Swaps in an antibody Fv against a TIGR03792 family protein

The binder covers a mostly helical, alanine-rich surface and an adjoining loop on a TIGR03792 family protein from Rhodobacterales. All structures and outcomes here are computed, so every effect on binding is a prediction.

Target, possibly one domain of the protein: MVIEHLTVRVPLSLQAAYLANDAAIWTATLAAQPGFISKETWRDAATPEMLHLIIRWASRDQWKAVPRATLEATESAFAAALGQSIPIQSCTDLDVLTPVA

Starting Fv: VH: QVQLQQSGAELVKPGASVKLSCKASGYTFTDYGINWVRQRPEQGLEWIGWIFINDGKTQYNEKFKGKATLTTDTSSSTAYMQLSRLTSEDSAVYFCARGSGGDDREYWGQGTLVTVSA VL: DIVMTQSPATLSVTPGDRVSLSCRASQSIQFFLHWYQQKSHESPRLLIKYTKTLVSGIPSRFSGSGSGSDFTLSINSVEPEDVGVYYCQNQFLLPWTFGAGTKLELK

In silico complex, binder last:
């Protein structure tokens, strides 16, 4: 299991709209892709305009296999629905380490 | 109450330009994008493009590049579309529409009739 | 461009009828399909977004289904106020395109 960790800066007044459109467009698109497990959004406690998007994939190969056309179409639909461009500030690729019982 | 009020009907000659307006009220203008759509008689709906108010970014249907230019004036909460080098095929009703954003609903203006006649 | 084909072109109905309107895309548009209603002399109104999400304020008798290239708008009990033209719209690839519409009319 791997994590796609994204950060975005979203003004507080826009966060409700961001989360609604993200769920309806991005999360819905990714949920149809092989290997998608879950997505959560965390607000940074120290910097409330910073949102952390935590996407869990079954494997890195499945995450990286999402078609580019799908990613581009989804981003266009999201930006148009939101009415603004919100760039990704960072993308971090993480392995999930399982503790030994 | 969200409202998009479009400018009045235009009667213009071939080769002229026209600038249509779409005045927004009842919401924070910079929080949403504006789409423009054309409806010609018996030819249905055509998406022209959108503009983001916050940064002025635009996306056009390739068919309308060079024909339509989208701009905004945030001080007056107004979106504009200039149509250039008009021909009889540009005679149509032109709508502006605010995207749903966080509201779940779209809001459309009443439309502006443009008639291009010699 | 993605061509959106709607059928039938005209559908004559009696109030209370259950009806289905078809929309087919020339290639897969996944779930990026919207439905609009336009009544005579009015602006279009968004009914359903992303195939099946009913917009706030739209009566629950409207529903959407389908995926990929085949989509359906259903009205489970037609009301006289539902008369108008129904358009489907692709928002998968640019340019975003509409179908030619289905006219819903009373018998």
């Amino acid at each position: 299991m791997v994590i796609e960790h994204l950060t975005v800066r979203v003004p507080l007044s826009l966060q409700a709209a961001y989360l609604a459109n993200d769920a309806a467009i991005w999360t819905a698109t990714l949920a149809a892709q092989p290997g998608f497990i879950s997505k959560e959004t965390w607000r940074d406690a120290a910097t409330p305009e910073m949102l952390h998007l935590i996407i869990r994939w079954a494997s890195r190969d499945q995450w990286k296999a999402v078609p580019r056309a799908t990613l581009e179409a989804t981003e266009s639909a999201f930006a148009a629905a939101l009415g603004q461009s919100i760039p990704i500030q960072s993308c971090t690729d993480l392995d999930v380490l399982t503790p030994v019982a | 109450q969200v409202q998009l009020q479009q400018s009045g009907a235009e009667l213009v000659k071939p080769g002229a330009s026209v600038k249509l307006s779409c005045k927004a009220s009842g919401y924070t203008f910079t929080d949403y994008g504006i789409n423009w759509v054309r409806q010609r008689p018996e030819q249905g709906l055509e998406w022209i493009g959108w503009i983001f108010i916050n940064d002025g970014k635009t996306q056009y249907n390739e068919k309308f590049k060079g024909k339509a230019t989208l701009t905004t004036d945030t001080s007056s909460s107004t979106a504009y579309m200039q149509l250039s080098r008009l021909t009889s095929e540009d005679s149509a009703v032109y709508f502006c529409a605010r995207g749903s954003g966080g509201d779940d609903r779209e809001y459309w203006g009443q439309g502006t009739l443009v008639t291009v006649s010699a | 461009d993605i061509v959106m084909t709607q059928s039938p072109a005209t559908l004559s109905v009696t109030p209370g009828d259950r009806v289905s309107l078809s929309c087919r895309a020339s290639q897969s548009i996944q779930f990026f399909l919207h439905w609009y209603q336009q009544k005579s002399h009015e602006s279009p109104r968004l009914l359903i977004k992303y195939t099946k999400t009913l917009v706030s304020g739209i009566p629950s008798r409207f529903s959407g289904s389908g995926s990929g290239s085949d989509f359906t708008l259903s009205i489970n009990s037609v009301e006289p106020e539902d008369v108008g033209v129904y358009y489907c719209q692709n928002q998968f690839l640019l340019p975003w395109t509409f179908g030619a519409g289905t006219k819903l009319e009373l018998k």

H: and L: mark the binder's heavy and light chains, and unprefixed residues belong to the target. Numbering runs sequentially along each chain, not by an antibody scheme. Each round modifies the running best, initially the starting Fv, and is compared with it.

Round 1. Q: H:Ser100, in CDR-H3, grazes Ala81. What does H:Ser100Asp do? A: Predicted affinity is lower, and the swap is dropped. The aspartate only brushes Asn21 and Ala81, while neighboring H:Gly101 loses its backbone hydrogen bond to Asn21. An unpartnered charge may unsettle the loop.

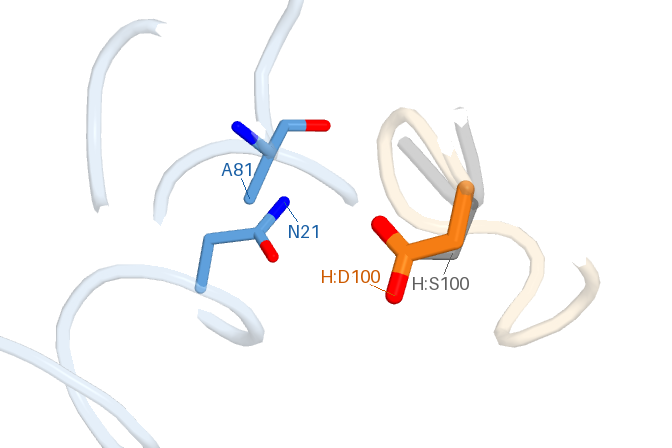
H:Ser100Asp near Asn21 and Ala81, with the old side chain gray, the new one orange and target residues blue. Here and below, any dashes link polar atoms that lie close in one sampled model; the text counts only contacts that most of the models share.

Round 2. Q: The backbone of H:Gly101 hydrogen-bonds to Asn21 and to the backbone of Ala81. How does H:Gly101Met fare? A: It is far inferior by the score and is discarded. No reliable binding arrangement emerges, perhaps because such a close backbone approach leaves little room for methionine.

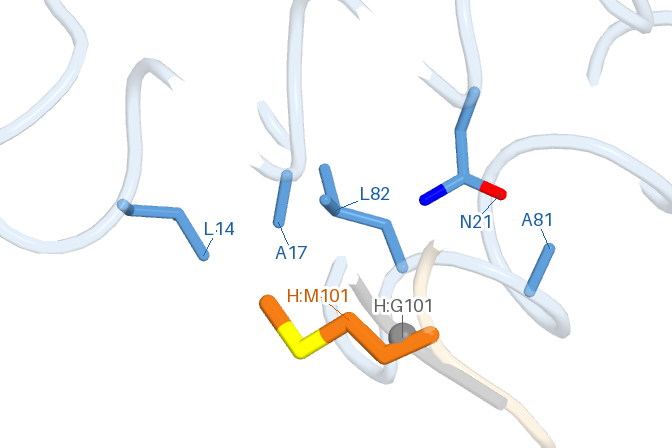
H:Gly101Met with Leu14, Ala17, Asn21, Ala81 and Leu82.

Round 3. Q: What about H:Gly101Asp, a shorter, charged side chain at that hydrogen-bonding position? A: This is predicted to diminish binding greatly, so glycine stays. The placement is again uncertain, suggesting that the trouble goes beyond methionine's length.

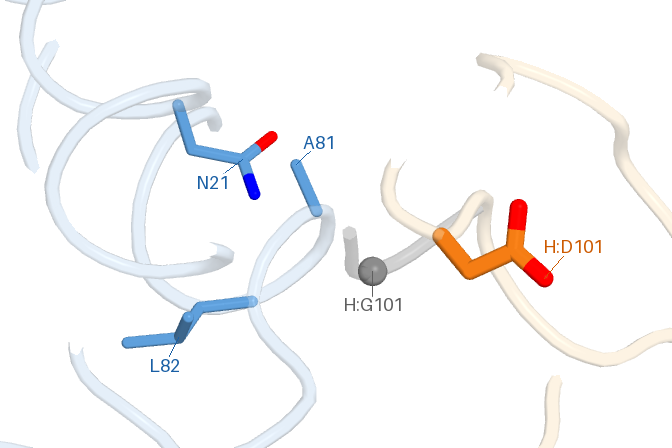
H:Gly101Asp, overlaid on the earlier design's pose, with Asn21, Ala81 and Leu82.

Round 4. Q: H:Asp55 in CDR-H2 has no lasting target contact, while L:Trp96 in CDR-L3 rests on Ala80. What follows from H:Asp55Asn with L:Trp96Phe? A: The pair is predicted to be very damaging and is set aside. The model finds no dependable pose. A smaller ring might cover Ala80 poorly, but either swap could be responsible.

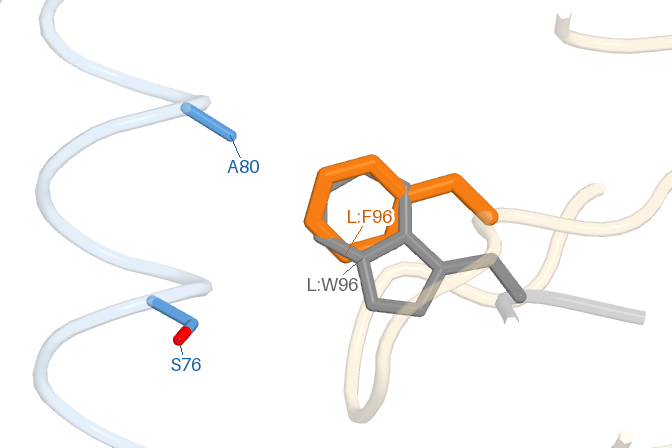
L:Trp96Phe with Ser76 and Ala80.

Round 5. Q: L:Phe31 in CDR-L1 lies against Ala28 and Thr29. What if L:Phe31His accompanies L:Trp96Phe, the swap over Ala80? A: The variant is much less likely to bind, by the model, and is dropped. Its docking is unresolved. Suspicion falls on the swap shared with round 4, though it is not isolated and polar histidine may also suit its patch poorly.

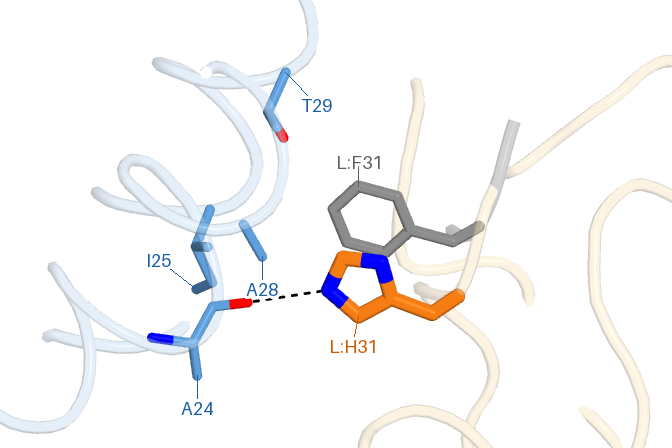
L:Phe31His with Ala24, Ile25, Ala28 and Thr29.

Round 6. Q: Serine is small and uncharged. How does H:Gly101Ser do at the position bonded to Asn21 and Ala81? A: Predicted affinity is far lower, with no trustworthy pose, and glycine remains. The loop probably needs glycine's compactness or its unusual freedom of backbone angles.

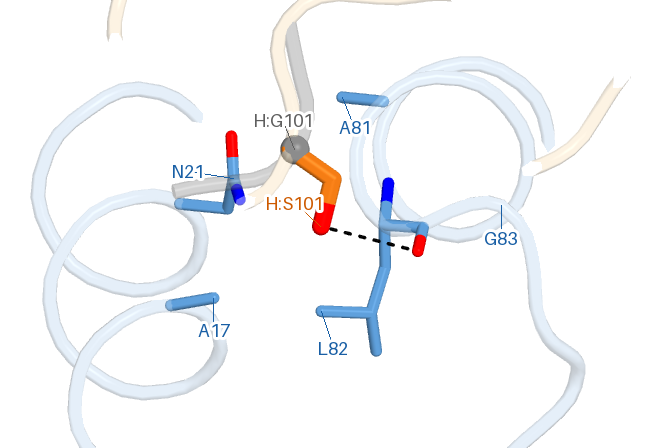
H:Gly101Ser with Ala17, Asn21, Ala81, Leu82 and Gly83.

Round 7. Q: H:Ser100 skims Ala81, and L:Gln91 in CDR-L3 skims Ala77. What comes of H:Ser100Thr with L:Gln91Phe? A: The pair is predicted to boost binding, and both swaps enter the running best. Threonine still only grazes Ala81, but phenylalanine packs against Ala77, and L:Trp96 gains contact with Ser76. Covering an alanine methyl with a nonpolar ring plausibly helps, although the swaps' contributions cannot be separated.

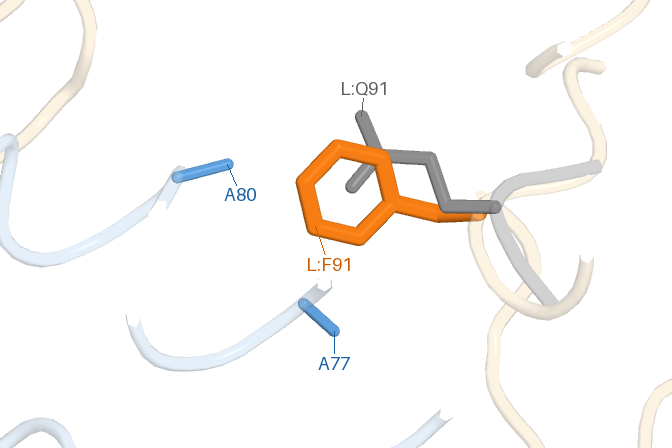
L:Gln91Phe with Ala77 and Ala80.

Round 8. Q: H:Glu106 in CDR-H3 makes no persistent contact with the target. What is the effect of H:Glu106Ile? A: The result is inferior by the score, so glutamate stays. Isoleucine makes no persistent contact either, leaving the decline unexplained by the interface.

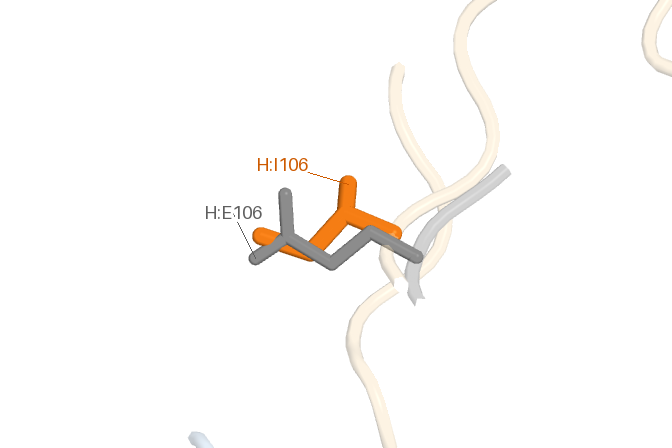
H:Glu106Ile, with no target residue close enough to draw.

Round 9. Q: L:Leu93 in CDR-L3 lightly touches Ala73. How does L:Leu93Tyr compare? A: It is predicted to be advantageous and joins the running best. Tyrosine settles against Ala73, and H:Asp55 gains a hydrogen bond to Ser85. Meanwhile, L:Gln30 loses its hydrogen bond to Thr70 and L:Phe32 its packing against Thr74. The broad ring's coverage of the helix, along with the new bond, seems to outweigh those losses.

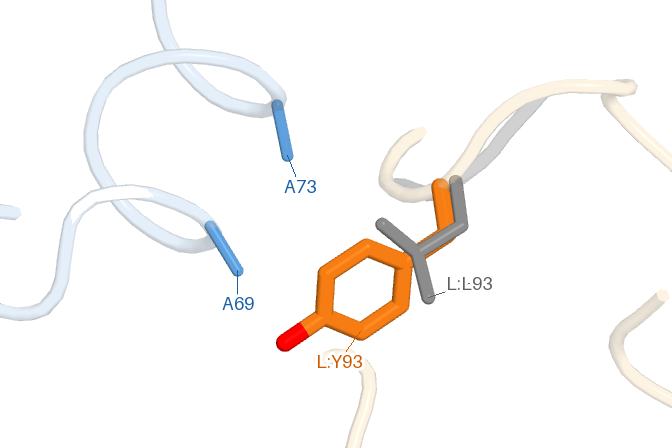
L:Leu93Tyr with Ala69 and Ala73.

Round 10. Q: H:Tyr32 in CDR-H1 just reaches Gly83. What happens with H:Tyr32His? A: The swap is predicted to be tolerated, with about the same result, and is not adopted. Histidine touches Gly83 just as lightly, so this contact probably contributes little.

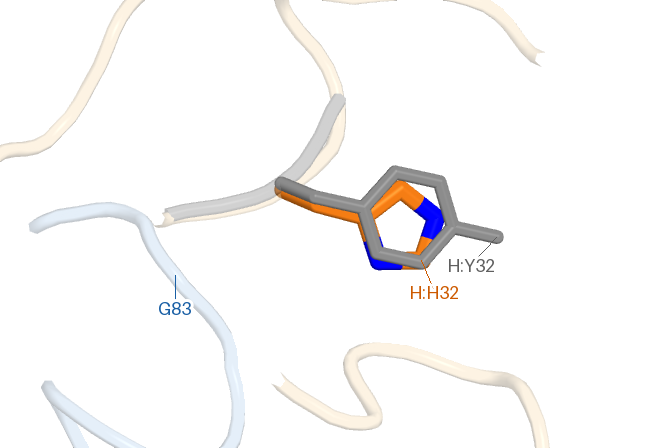
H:Tyr32His with Gly83.

Round 11. Q: In CDR-H2, H:Phe52 spans Ala79, Ala80, Gly83, Gln84 and Ser85, while H:Asn54 leans on Gln84. What do H:Phe52Lys and H:Asn54Ser do together? A: Predicted affinity falls steeply, and neither is kept. The complex cannot be placed with confidence. Lysine may put a charge where nonpolar cover is needed, though the shorter serine could also contribute.

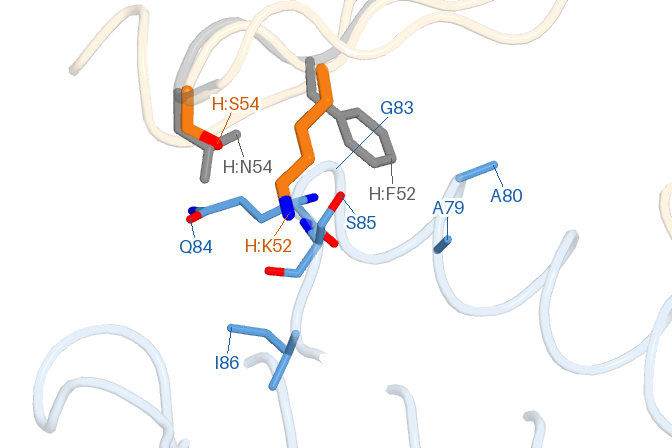
H:Phe52Lys and H:Asn54Ser, overlaid on the earlier design's pose, with Ala79, Ala80, Gly83, Gln84, Ser85 and Ile86.

Round 12. Q: H:Trp50 in CDR-H2 covers Ala80, and H:Asn54 meets Gln84. How does H:Trp50Ser with H:Asn54Tyr turn out? A: By the model, this variant is far less likely to bind, and it is discarded. Tyrosine keeps contact with Gln84, but serine has no stable contact. Hydrogen bonds from the H:Asp31 backbone to Gln84 and from H:Asp55 to Ser85 disappear. Uncovering Ala80 and crowding the target loop are both possible causes.

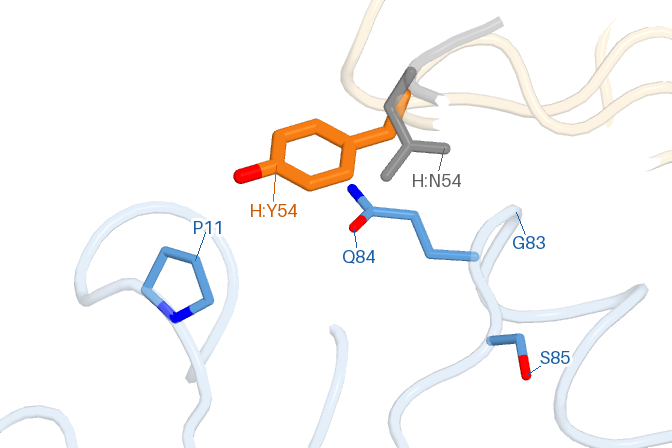
H:Asn54Tyr with Pro11, Gly83, Gln84 and Ser85.

Round 13. Q: H:Thr30 in CDR-H1 brushes Gln84, and L:Phe92 in CDR-L3 lies across Thr70, Ala73 and Thr74. What results from H:Thr30Asp with L:Phe92Ser? A: The pair is predicted to be highly damaging and is dropped. Aspartate still brushes Gln84, while serine merely grazes Ala73, although L:Phe32 regains Thr74. Losing the ring's broad footprint is the likelier cause, but it is not tested alone.

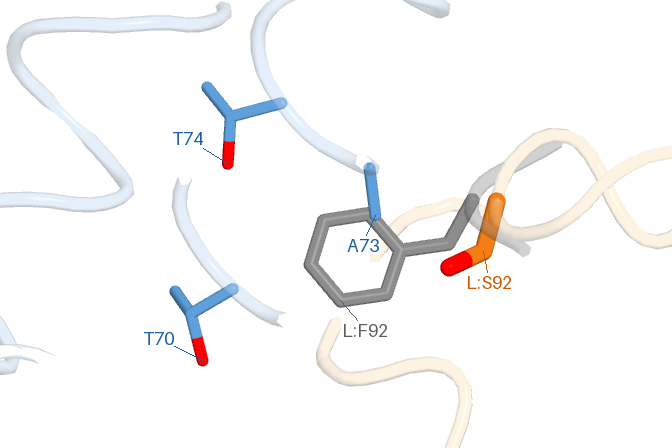
L:Phe92Ser with Thr70, Ala73 and Thr74.

Round 14. Q: H:Gly101 bonds to Asn21 and Ala81, and L:Tyr50 in CDR-L2 packs against Ala24 and Ile25. What about H:Gly101Ser with L:Tyr50Phe? A: The combination is far inferior by the score and is not kept. Serine retains the Ala81 backbone bond and adds a hydrogen bond to the Leu82 backbone, but loses the one to Asn21. Phenylalanine keeps only Ile25, and L:Tyr93 stops packing against Ala73. Round 6 suggests that serine could suffice to explain this, leaving L:Tyr50Phe's own effect unknown.

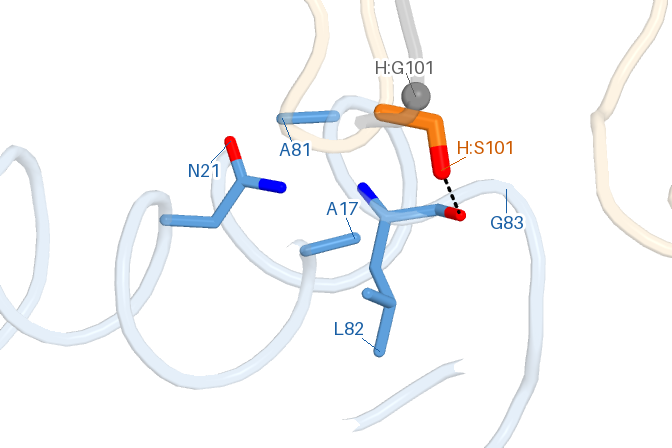
H:Gly101Ser with Ala17, Asn21, Ala81, Leu82 and Gly83.

Round 15. Q: H:Phe52 covers Ala79, Ala80 and Gly83 through Ser85. What does H:Phe52Leu do? A: Predicted affinity is about unchanged, and phenylalanine stays. Leucine holds all those contacts except Ala80, while H:Trp50 gains Ala79 and L:Trp96 gains Ala77. The H:Asp31 and H:Asp55 hydrogen bonds are lost, as is H:Asn54's packing against Gln84. Nonpolar repacking apparently compensates, so an aromatic ring seems optional here.

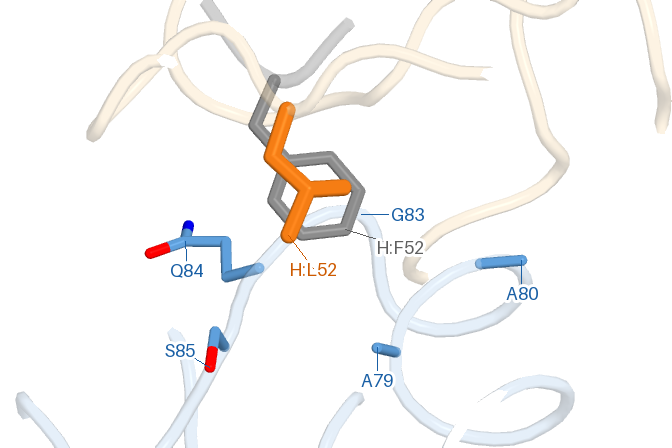
H:Phe52Leu with Ala79, Ala80, Gly83, Gln84 and Ser85.

The overall best is the round 9 design, carrying H:Ser100Thr, L:Gln91Phe and L:Leu93Tyr. It is far superior to the start by the score, and its interface is modeled with confidence.

Final Fv: VH: QVQLQQSGAELVKPGASVKLSCKASGYTFTDYGINWVRQRPEQGLEWIGWIFINDGKTQYNEKFKGKATLTTDTSSSTAYMQLSRLTSEDSAVYFCARGTGGDDREYWGQGTLVTVSA VL: DIVMTQSPATLSVTPGDRVSLSCRASQSIQFFLHWYQQKSHESPRLLIKYTKTLVSGIPSRFSGSGSGSDFTLSINSVEPEDVGVYYCQNFFYLPWTFGAGTKLELK

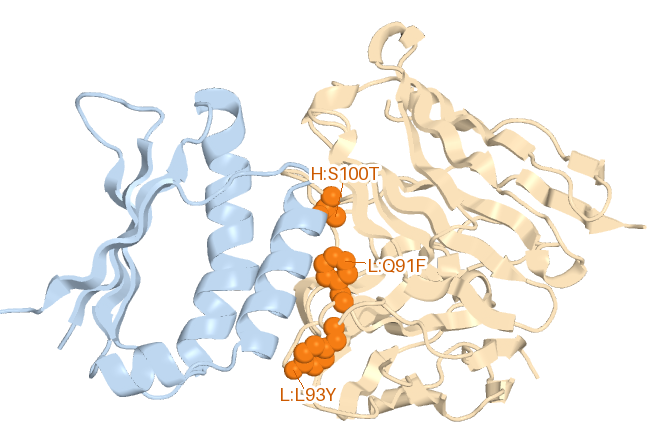
The final complex, with the target pale blue, the binder pale orange and side chains that differ from the start as orange spheres.

For this target, the predictions favor broad nonpolar cover over the helices. Aromatic rings at L:91, L:92 and L:93 cover Thr70, Ala73, Thr74 and Ala77, while L:Trp96 and H:Trp50 meet at Ala80. L:Phe31, L:Phe32 and L:Tyr50 cover Ala24, Ile25, Ala28 and Thr29. Apart from L:93, the evidence for these rings comes from contacts and paired swaps. At H:52, either phenylalanine or leucine suits the junction of helix and loop, beside the polar residues that meet Gln84 and Ser85.

The clearest predicted preference is glycine at H:101, with its backbone bonded to Asn21 and Ala81. The predictions argue against a side chain there, aspartate at H:100 and isoleucine at H:106. More tentatively, they argue against lysine at H:52 and against shrinking the rings at H:50, L:92 and L:96.